# Editing a nanobody against a DUF6455 family protein

The starting design is a 120-residue nanobody, and the predictions find no convincing way to seat it on its target, a DUF6455 family protein from Aliiroseovarius.

Target sequence: MPLKSGYDHHANLVDRMADTLGLDLRREMERARLTFQQLDGAVVRCMDCPDPEGCELWMEQRNDGATHAPGICRNKALLENLREYG

Starting nanobody: QVQLQESGGGLVQPGGSLRLSCAASGLTGSVIFASWYRQAPGKERELVATTHVAFGLTQYADSVKGRFTISRDNAKNTVSLQMNSLKPEDTAVYYCNLDLYSDGRYYDYWGQGTQVTVSS

Co-folded model of the target and the binder:
């Protein structure tokens, strides 16, 4: 049974949210716009999310992408700033 | 307890290749970063390659880009460094390093090192 509250689970949620917003995290790191410390921070912030199940549902309903993260997302500012440059 | 053991070091001629391996046992929590460092005699230890395990993202020191490749096999709990086009400047003791996150805390572990010597 997958751990929904663990570090690995929330790393997956961060990755899926980035994908939903059209971000290529590998490319952002190659361009020096994202660091490993920022990624680790994003995962830890996501672990404090009040509604991770709602976040999963939100992303499932947006297979063709989105321009803004949901308001509850603890990583909204980080991800939307990266998207602005991309 | 967490233990890291490097292998694959040795003597090789310039232009040759080596593949280092780091076997990990006793892991708890999540491996966040898996890295290779090196230290030449009289020099400070330097980062060679690292990967953020959960995202599969990698970074390399400028001196090794295009020649070295870090990889991880989650099923075998091993971290590898493929080193191609080796130069005398790559001569060093190479160390495996893992950073783990467990129960709200960060832990880092180091192997004992494996010698790589590049010489004619």
């Amino acid at each position: 049974m997958p751990l929904k509250s663990g570090y690995d689970h929330h790393a997956n949620l961060v990755d899926r949210m980035a994908d939903t917003l059209g971000l290529d995290l590998r490319r952002e790191m190659e361009r020096a716009r994202l660091t490993f410390q920022q990624l680790d921070g994003a995962v830890v912030r996501c672990m404090d999310c009040p509604d991770p199940e709602g976040c999963e549902l939100w992303m499932e309903q947006r297979n063709d992408g989105a321009t803004h993260a949901p308001g509850i997302c603890r990583n909204k500012a980080l991800l939307e700033n990266l998207r602005e440059y991309g | 307890q967490v233990q890291l053991q490097e292998s694959g070091g040795g003597l090789v001629q310039p232009g040759g290749s080596l593949r280092l391996s780091c076997a990990a046992s006793g892991l708890t929590g999540s491996v966040i970063f898996a890295s290779w460092y090196r230290q030449a005699p009289g020099k400070e230890r330097e980062l060679v390659a690292t990967t953020h395990v959960a995202f599969g993202l990698t970074q390399y020191a400028d001196s090794v880009k295009g020649r070295f490749t870090i990889s991880r096999d989650n099923a075998k709990n091993t971290v590898s460094l493929q080193m191609n086009s080796l130069k005398p400047e790559d001569t060093a003791v190479y160390y495996c390093n893992l950073d783990l996150y467990s129960d709200g805390r960060y832990y880092d572990y180091w192997g004992q090192g494996t010698q790589v010597t590049v010489s004619s």

Every structure and outcome here is computed, with nothing measured in a lab. Residues are numbered sequentially along each chain, without an antibody numbering scheme. Each design makes one edit to the reference, the best nanobody so far, and only an improvement is carried forward.

## 1. I32V

Ile32 lies in CDR1, the nanobody's first binding loop, and has no reliable contacts yet. What's I32V likely to do to binding?

Prediction: Likely enhance it, so this becomes the reference. The nanobody now finds a pose, with Val32 against target Tyr7. Valine is one carbon smaller, which may let the loop settle beside that ring.

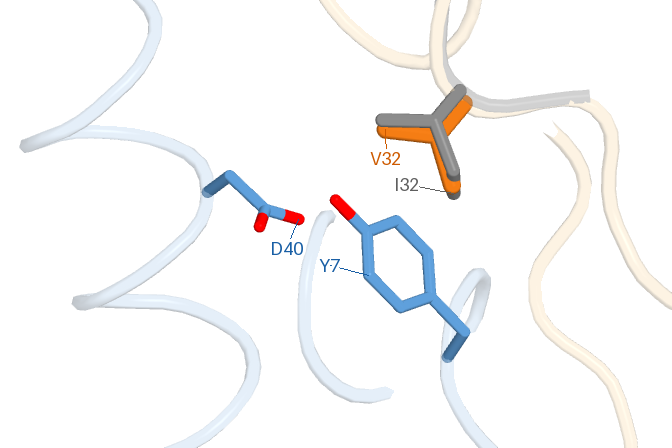
I32V near target Tyr7 and Asp40, with the old side chain gray, the new one orange and target residues blue. Only one of the repeated predictions is pictured each time, with dashes for its possible hydrogen bonds; a bond that most other predictions lack is treated as absent in the text.

## 2. D99N

Asp99, in CDR3, has no lasting contact with the target. Would you expect D99N to destabilise the complex?

Prediction: No, the complex is likely stabilised, and the edit is kept. Asn99 makes no steady contact either, so the interface offers no direct explanation. Shedding a negative charge might help the loop's shape or its approach to the target's aspartates.

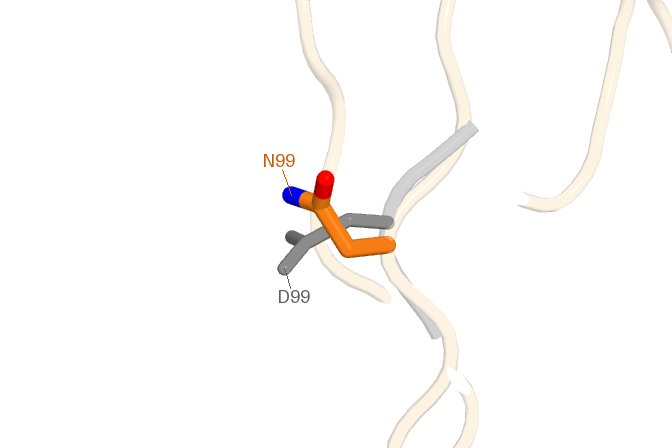
D99N, with no target residue near enough to draw.

## 3. L57V

Leu57, in CDR2, rests against target Arg26, Met29 and Phe36. Is the L57V variant an improvement over the reference?

Prediction: No, it's a step backward. Val57 touches the same residues, and the nanobody's Phe55 even gains a backbone hydrogen bond to target Arg26. The shorter side chain probably fills this largely hydrophobic patch less well.

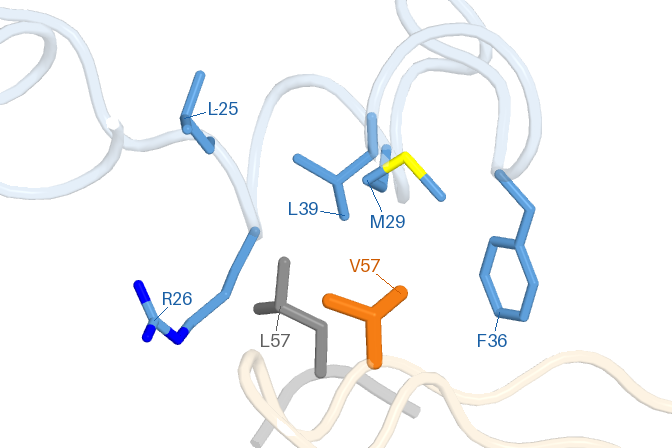
L57V among target Leu25, Arg26, Met29, Phe36 and Leu39.

## 4. G56D

Next door, Gly56 only grazes target Arg26. Does G56D make the nanobody stickier?

Prediction: No, about equally sticky, so glycine stays. Asp56 forms a backbone hydrogen bond to target Arg26, but no salt bridge appears. The new charge seems to go unused.

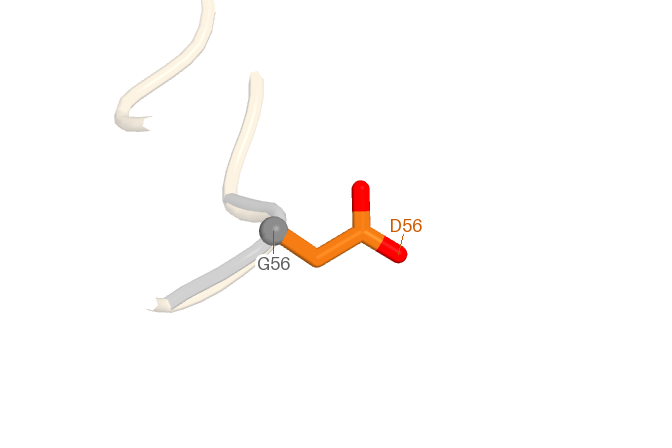
G56D, with no target residue in drawing range.

## 5. F55V

Phe55, in CDR2, nestles among the target's helical residues Ala11, Val14, Asp15, Leu25, Leu39 and Val43. Does F55V improve or worsen modelled binding?

Prediction: Worsens it greatly, leaving no trustworthy pose. Valine is hydrophobic too, but probably too small to span this mostly nonpolar pocket as the ring does.

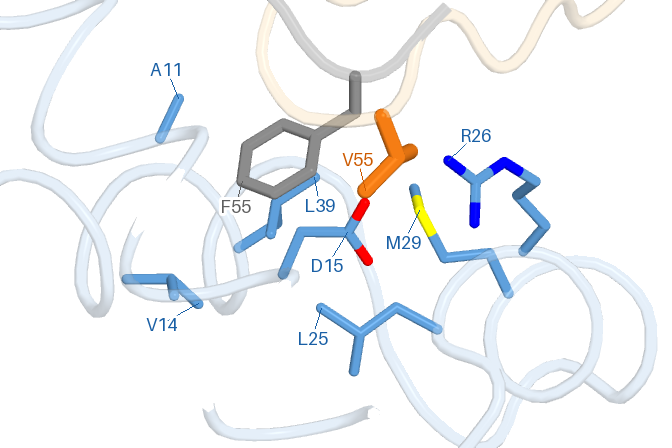
F55V with target Ala11, Val14, Asp15, Leu25, Arg26, Met29 and Leu39.

## 6. L57M

The reference has Leu57 against target Arg26, Met29 and Phe36. Is the L57M variant worth pursuing?

Prediction: No, it is expected to bind worse. Met57 keeps target Arg26 and Phe36 but trades Met29 for Leu25 and Leu39, while the nanobody's Phe55 loses touch with target Leu25. With both shorter and longer replacements falling behind, leucine's particular shape seems to matter.

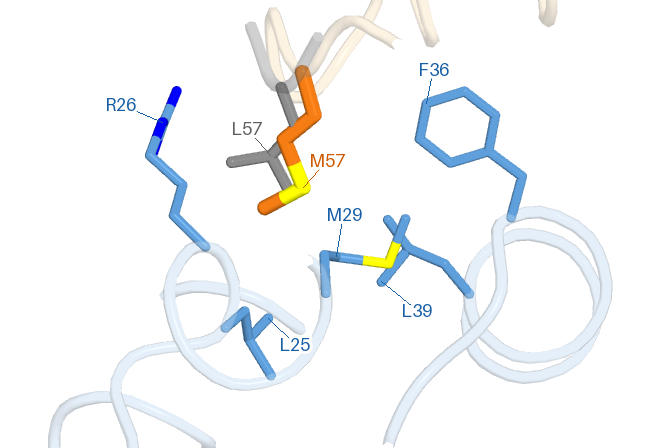
L57M among target Leu25, Arg26, Met29, Phe36 and Leu39.

## 7. F55Y

This edit adds a hydroxyl to Phe55, in the pocket formed by target Ala11, Val14, Asp15, Leu25, Leu39 and Val43. What's F55Y likely to do to binding?

Prediction: Likely diminish it sharply. The model can no longer place the nanobody with confidence. A buried hydroxyl needs both room and a hydrogen-bond partner, and the pocket may not provide them.

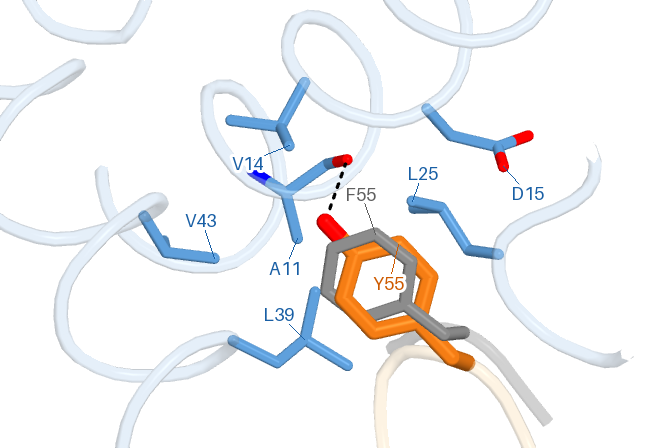
F55Y among target Ala11, Val14, Asp15, Leu25, Leu39 and Val43.

## 8. V32A

Val32 leans on target Tyr7, and alanine trims it to a single methyl group. Would you expect V32A to destabilise the complex?

Prediction: No, the complex is likely stabilised, making this the reference. Ala32 still touches target Tyr7, while target Asp40 gains packing from the nanobody's Phe33 and a hydrogen bond from its His52. Less bulk may let these neighbours move closer.

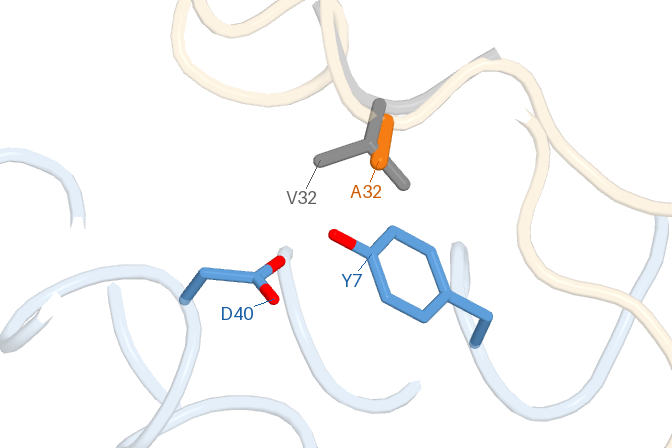
V32A beside target Tyr7 and Asp40.

## 9. Y106R

Tyr106, in CDR3, lies against target Asp40 and hydrogen-bonds to it. Is the Y106R variant an improvement over the reference?

Prediction: No, it's a step backward. Arg106 forms a salt bridge with target Asp40, and the nanobody's Tyr101 reaches target Val44. However, His52 on the nanobody loses its hydrogen bond to that same aspartate, so the arginine may be displacing a useful partner.

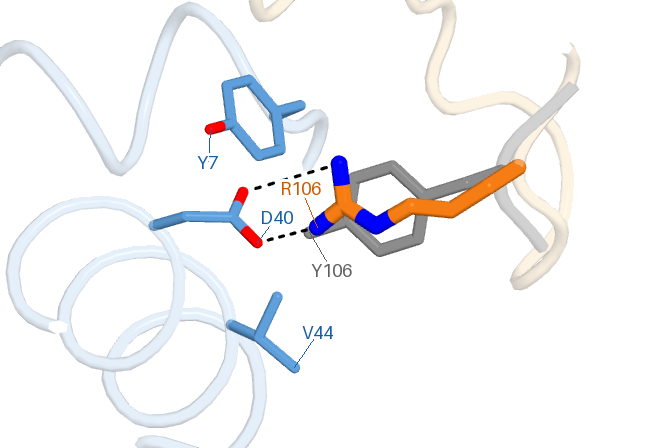
Y106R with target Tyr7, Asp40 and Val44.

## 10. F33Y

Phe33, in CDR1, presses against target Phe36 and Asp40. Does F33Y make the nanobody stickier?

Prediction: No, far less sticky. Tyr33 keeps both contacts and adds a hydrogen bond to the backbone of target Phe36, so the contacts don't account for the drop. Stripping water from the hydroxyl may cost more than the bond returns.

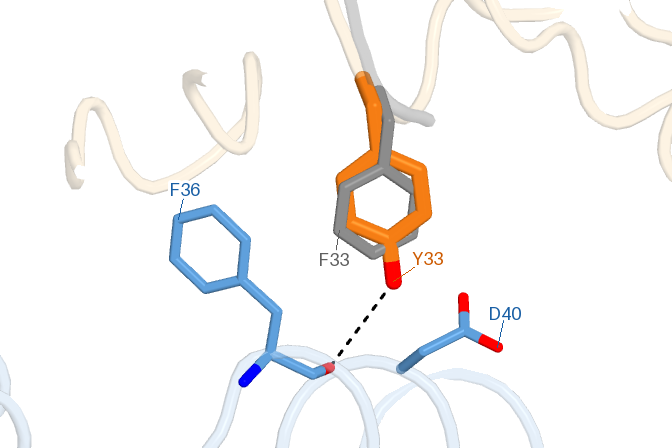
F33Y against target Phe36 and Asp40.

## 11. Q59T

Gln59, in CDR2, lies across target Met29 and Phe36. Does Q59T improve or worsen modelled binding?

Prediction: Worsens it severely, and the pose becomes uncertain. Threonine is shorter and branches next to the backbone, so it plausibly cannot cover this patch as glutamine does.

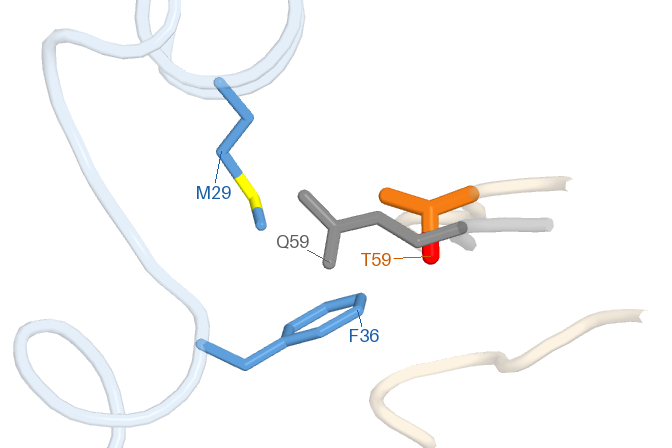
Q59T beside target Met29 and Phe36.

## 12. S30L

Ser30, in CDR1, hydrogen-bonds to target Ser5 and Asp8 and touches Tyr7. Is the S30L variant worth pursuing?

Prediction: No, it is expected to bind much worse, with no dependable pose. Leucine's side chain cannot form hydrogen bonds, and it probably crowds this polar spot.

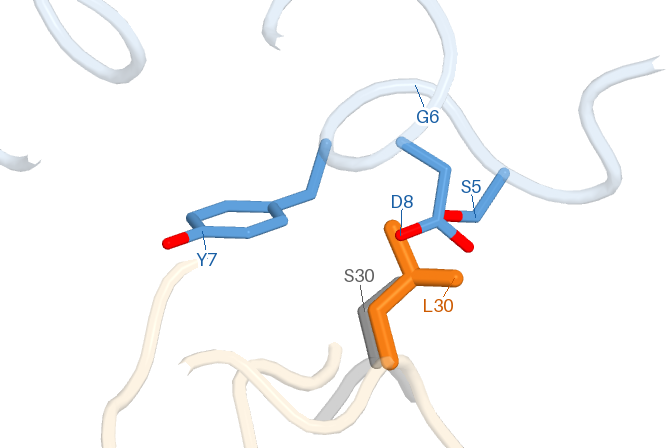
S30L laid onto the earlier design's pose, near target Ser5, Gly6, Tyr7 and Asp8.

## 13. S30N

Asparagine offers a polar amide in place of Ser30, which meets target Ser5, Tyr7 and Asp8. What's S30N likely to do to binding?

Prediction: Likely diminish it greatly. Asn30 still touches target Tyr7 and bonds to Asp8, but the Ser5 bond is gone, as is the one from the nanobody's His52 to target Asp40. Polarity alone seems insufficient, and size probably matters too.

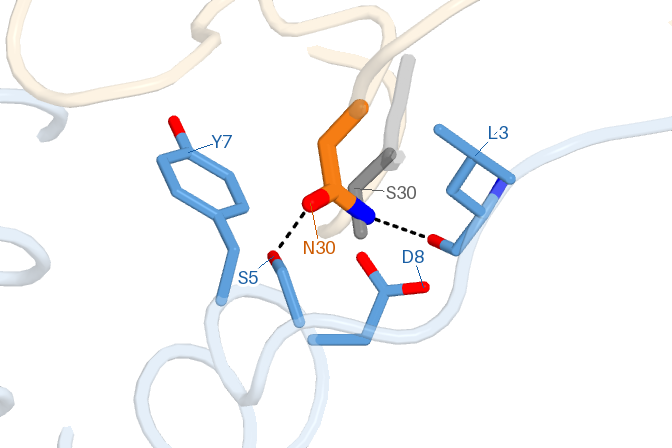
S30N with target Leu3, Ser5, Tyr7 and Asp8.

## 14. S30R

Here a positive charge replaces Ser30, beside target Ser5, Tyr7 and the negative Asp8. Would you expect S30R to destabilise the complex?

Prediction: Yes, the complex is likely destabilised, and badly. No credible pose emerges. Hydrophobic, polar and charged replacements have all fared poorly here, and each is larger than serine, which suggests a shortage of space.

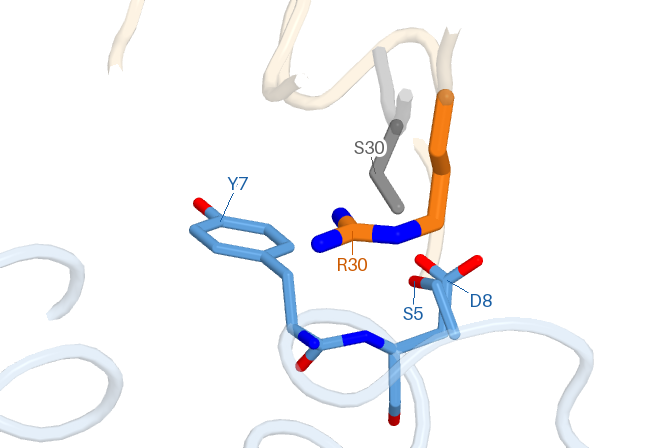
S30R laid onto the earlier design's pose, near target Ser5, Tyr7 and Asp8.

## 15. H52F

His52, in CDR2, hydrogen-bonds to target Tyr7 and Asp40 and rests against both, as well as Phe36. Is the H52F variant an improvement over the reference?

Prediction: Yes, an improvement, and it becomes the reference. Phe52 sits against target Phe36, Leu39 and Asp40, while the nanobody's Gln59 slips off target Met29. Hydrophobic packing against this helix apparently outweighs the lost hydrogen bonds.

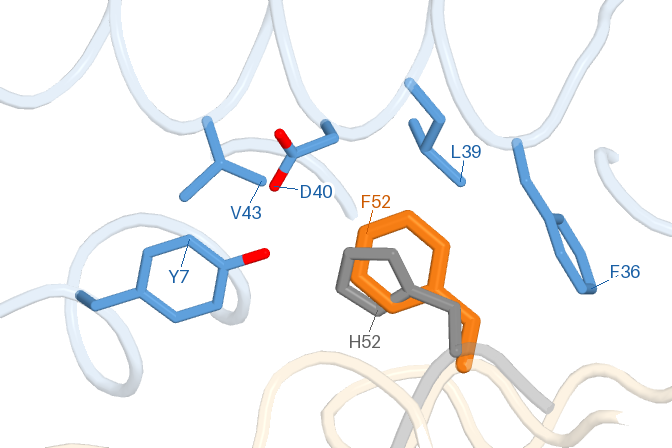
H52F among target Tyr7, Phe36, Leu39, Asp40 and Val43.

## 16. A32V

Ala32 touches target Tyr7, and this edit restores valine, now with Phe52 in the nanobody. Does A32V make it stickier?

Prediction: No, about equally sticky, so alanine stays. Val32 keeps the Tyr7 contact, though the nanobody's Phe33 loses target Asp40. Alanine's earlier advantage may have depended on the His52 hydrogen bond, which is no longer available.

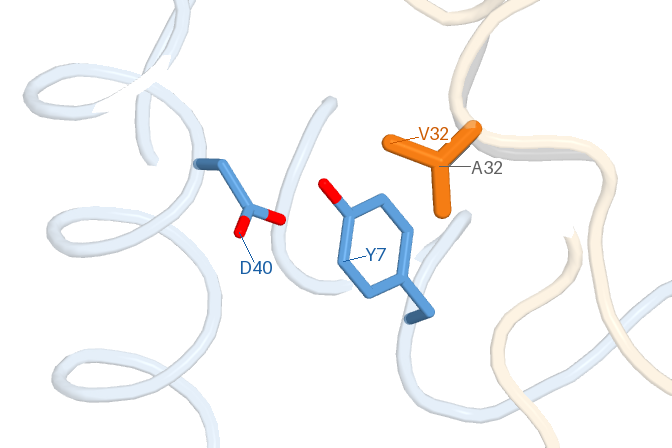
A32V beside target Tyr7 and Asp40.

## 17. G56H

In the current reference, Gly56 makes a backbone hydrogen bond to target Arg26. Does G56H improve or worsen modelled binding?

Prediction: Neither; it looks neutral, and glycine remains. His56 only brushes target Arg26. Since aspartate also changed little, side chains here probably point away from the interface.

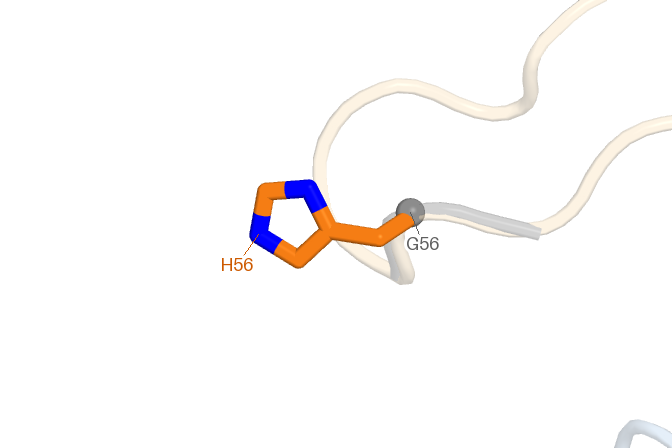
G56H, with no target residue close enough to show.

## 18. Y106R

Tyr106 still touches and hydrogen-bonds to target Asp40, but the nanobody now carries Phe52. Is the Y106R variant worth pursuing in this setting?

Prediction: Not for binding, which is expected to stay about the same, so tyrosine is retained. Arg106 again forms a salt bridge with target Asp40. This time there is no His52 bond to lose, which may explain why the penalty disappears.

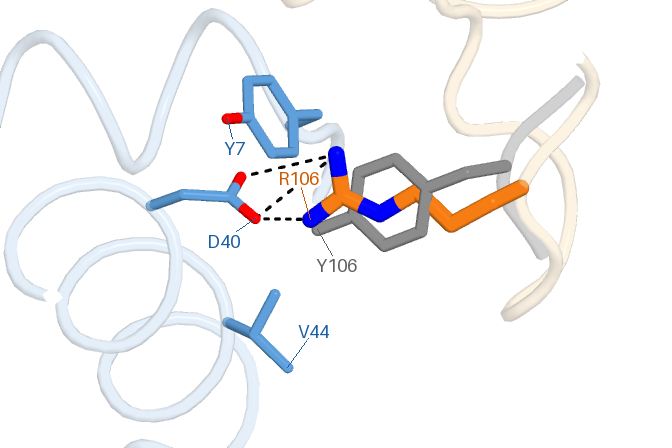
Y106R with target Tyr7, Asp40 and Val44.

## 19. F55M

Flexible methionine replaces Phe55 among target Ala11, Val14, Asp15, Leu25, Leu39 and Val43. What's F55M likely to do to binding?

Prediction: Likely diminish it. Met55 holds the pose but misses target Leu25 and Val43, although the nanobody's Gln59 regains target Met29. A slender chain seems to fill the pocket less completely than a flat ring.

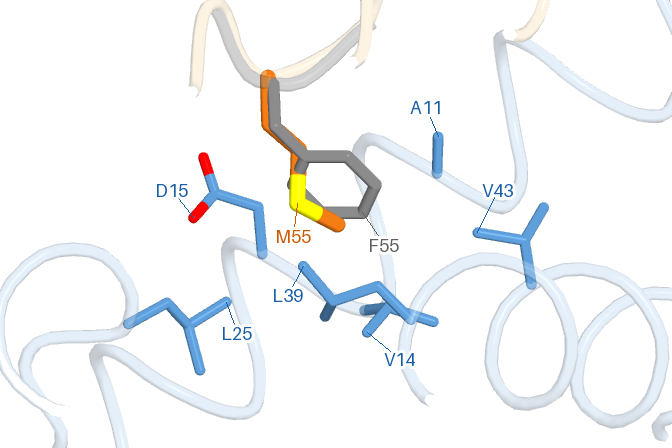
F55M among target Ala11, Val14, Asp15, Leu25, Leu39 and Val43.

## What this target wants

The best design is the one from design 15, carrying I32A (reached through valine), H52F and D99N. It has a confident modelled interface and is predicted to bind far better than the start.

Final nanobody: QVQLQESGGGLVQPGGSLRLSCAASGLTGSVAFASWYRQAPGKERELVATTFVAFGLTQYADSVKGRFTISRDNAKNTVSLQMNSLKPEDTAVYYCNLNLYSDGRYYDYWGQGTQVTVSS

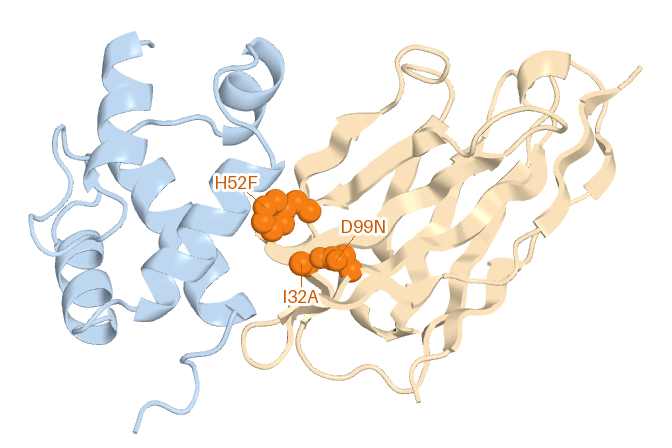
The final complex, with the target pale blue, the nanobody pale orange and side chains that differ from the start as orange spheres.

The predictions favor a hydrophobic core built largely from CDR2. The nanobody's Phe55 fills the pocket lined by target Ala11, Val14, Leu25, Leu39 and Val43. Its Phe33, Thr50, Phe52, Leu57 and Gln59 gather around target Phe36. Phenylalanine is preferred at 33, 52 and 55, leucine at 57 and glutamine at 59.

Near target Tyr7, the predictions favor small side chains: serine at nanobody position 30, bonding to target Asp8, and alanine or valine at 32. In CDR3, Tyr101 touches target Tyr7 and Met47, while Tyr106 engages target Asp40, a job arginine does about as well once Phe52 is present. Asparagine is preferred to aspartate at 99 despite making no steady contact, and position 56 tolerates both replacements tried.

The changes to avoid, by these predictions, are extra bulk at 30, tyrosine at 33 or 55, and side chains that shorten or reshape the packing at 55, 57 or 59. On this surface, a close fit appears to count for more than an added hydrogen bond or salt bridge.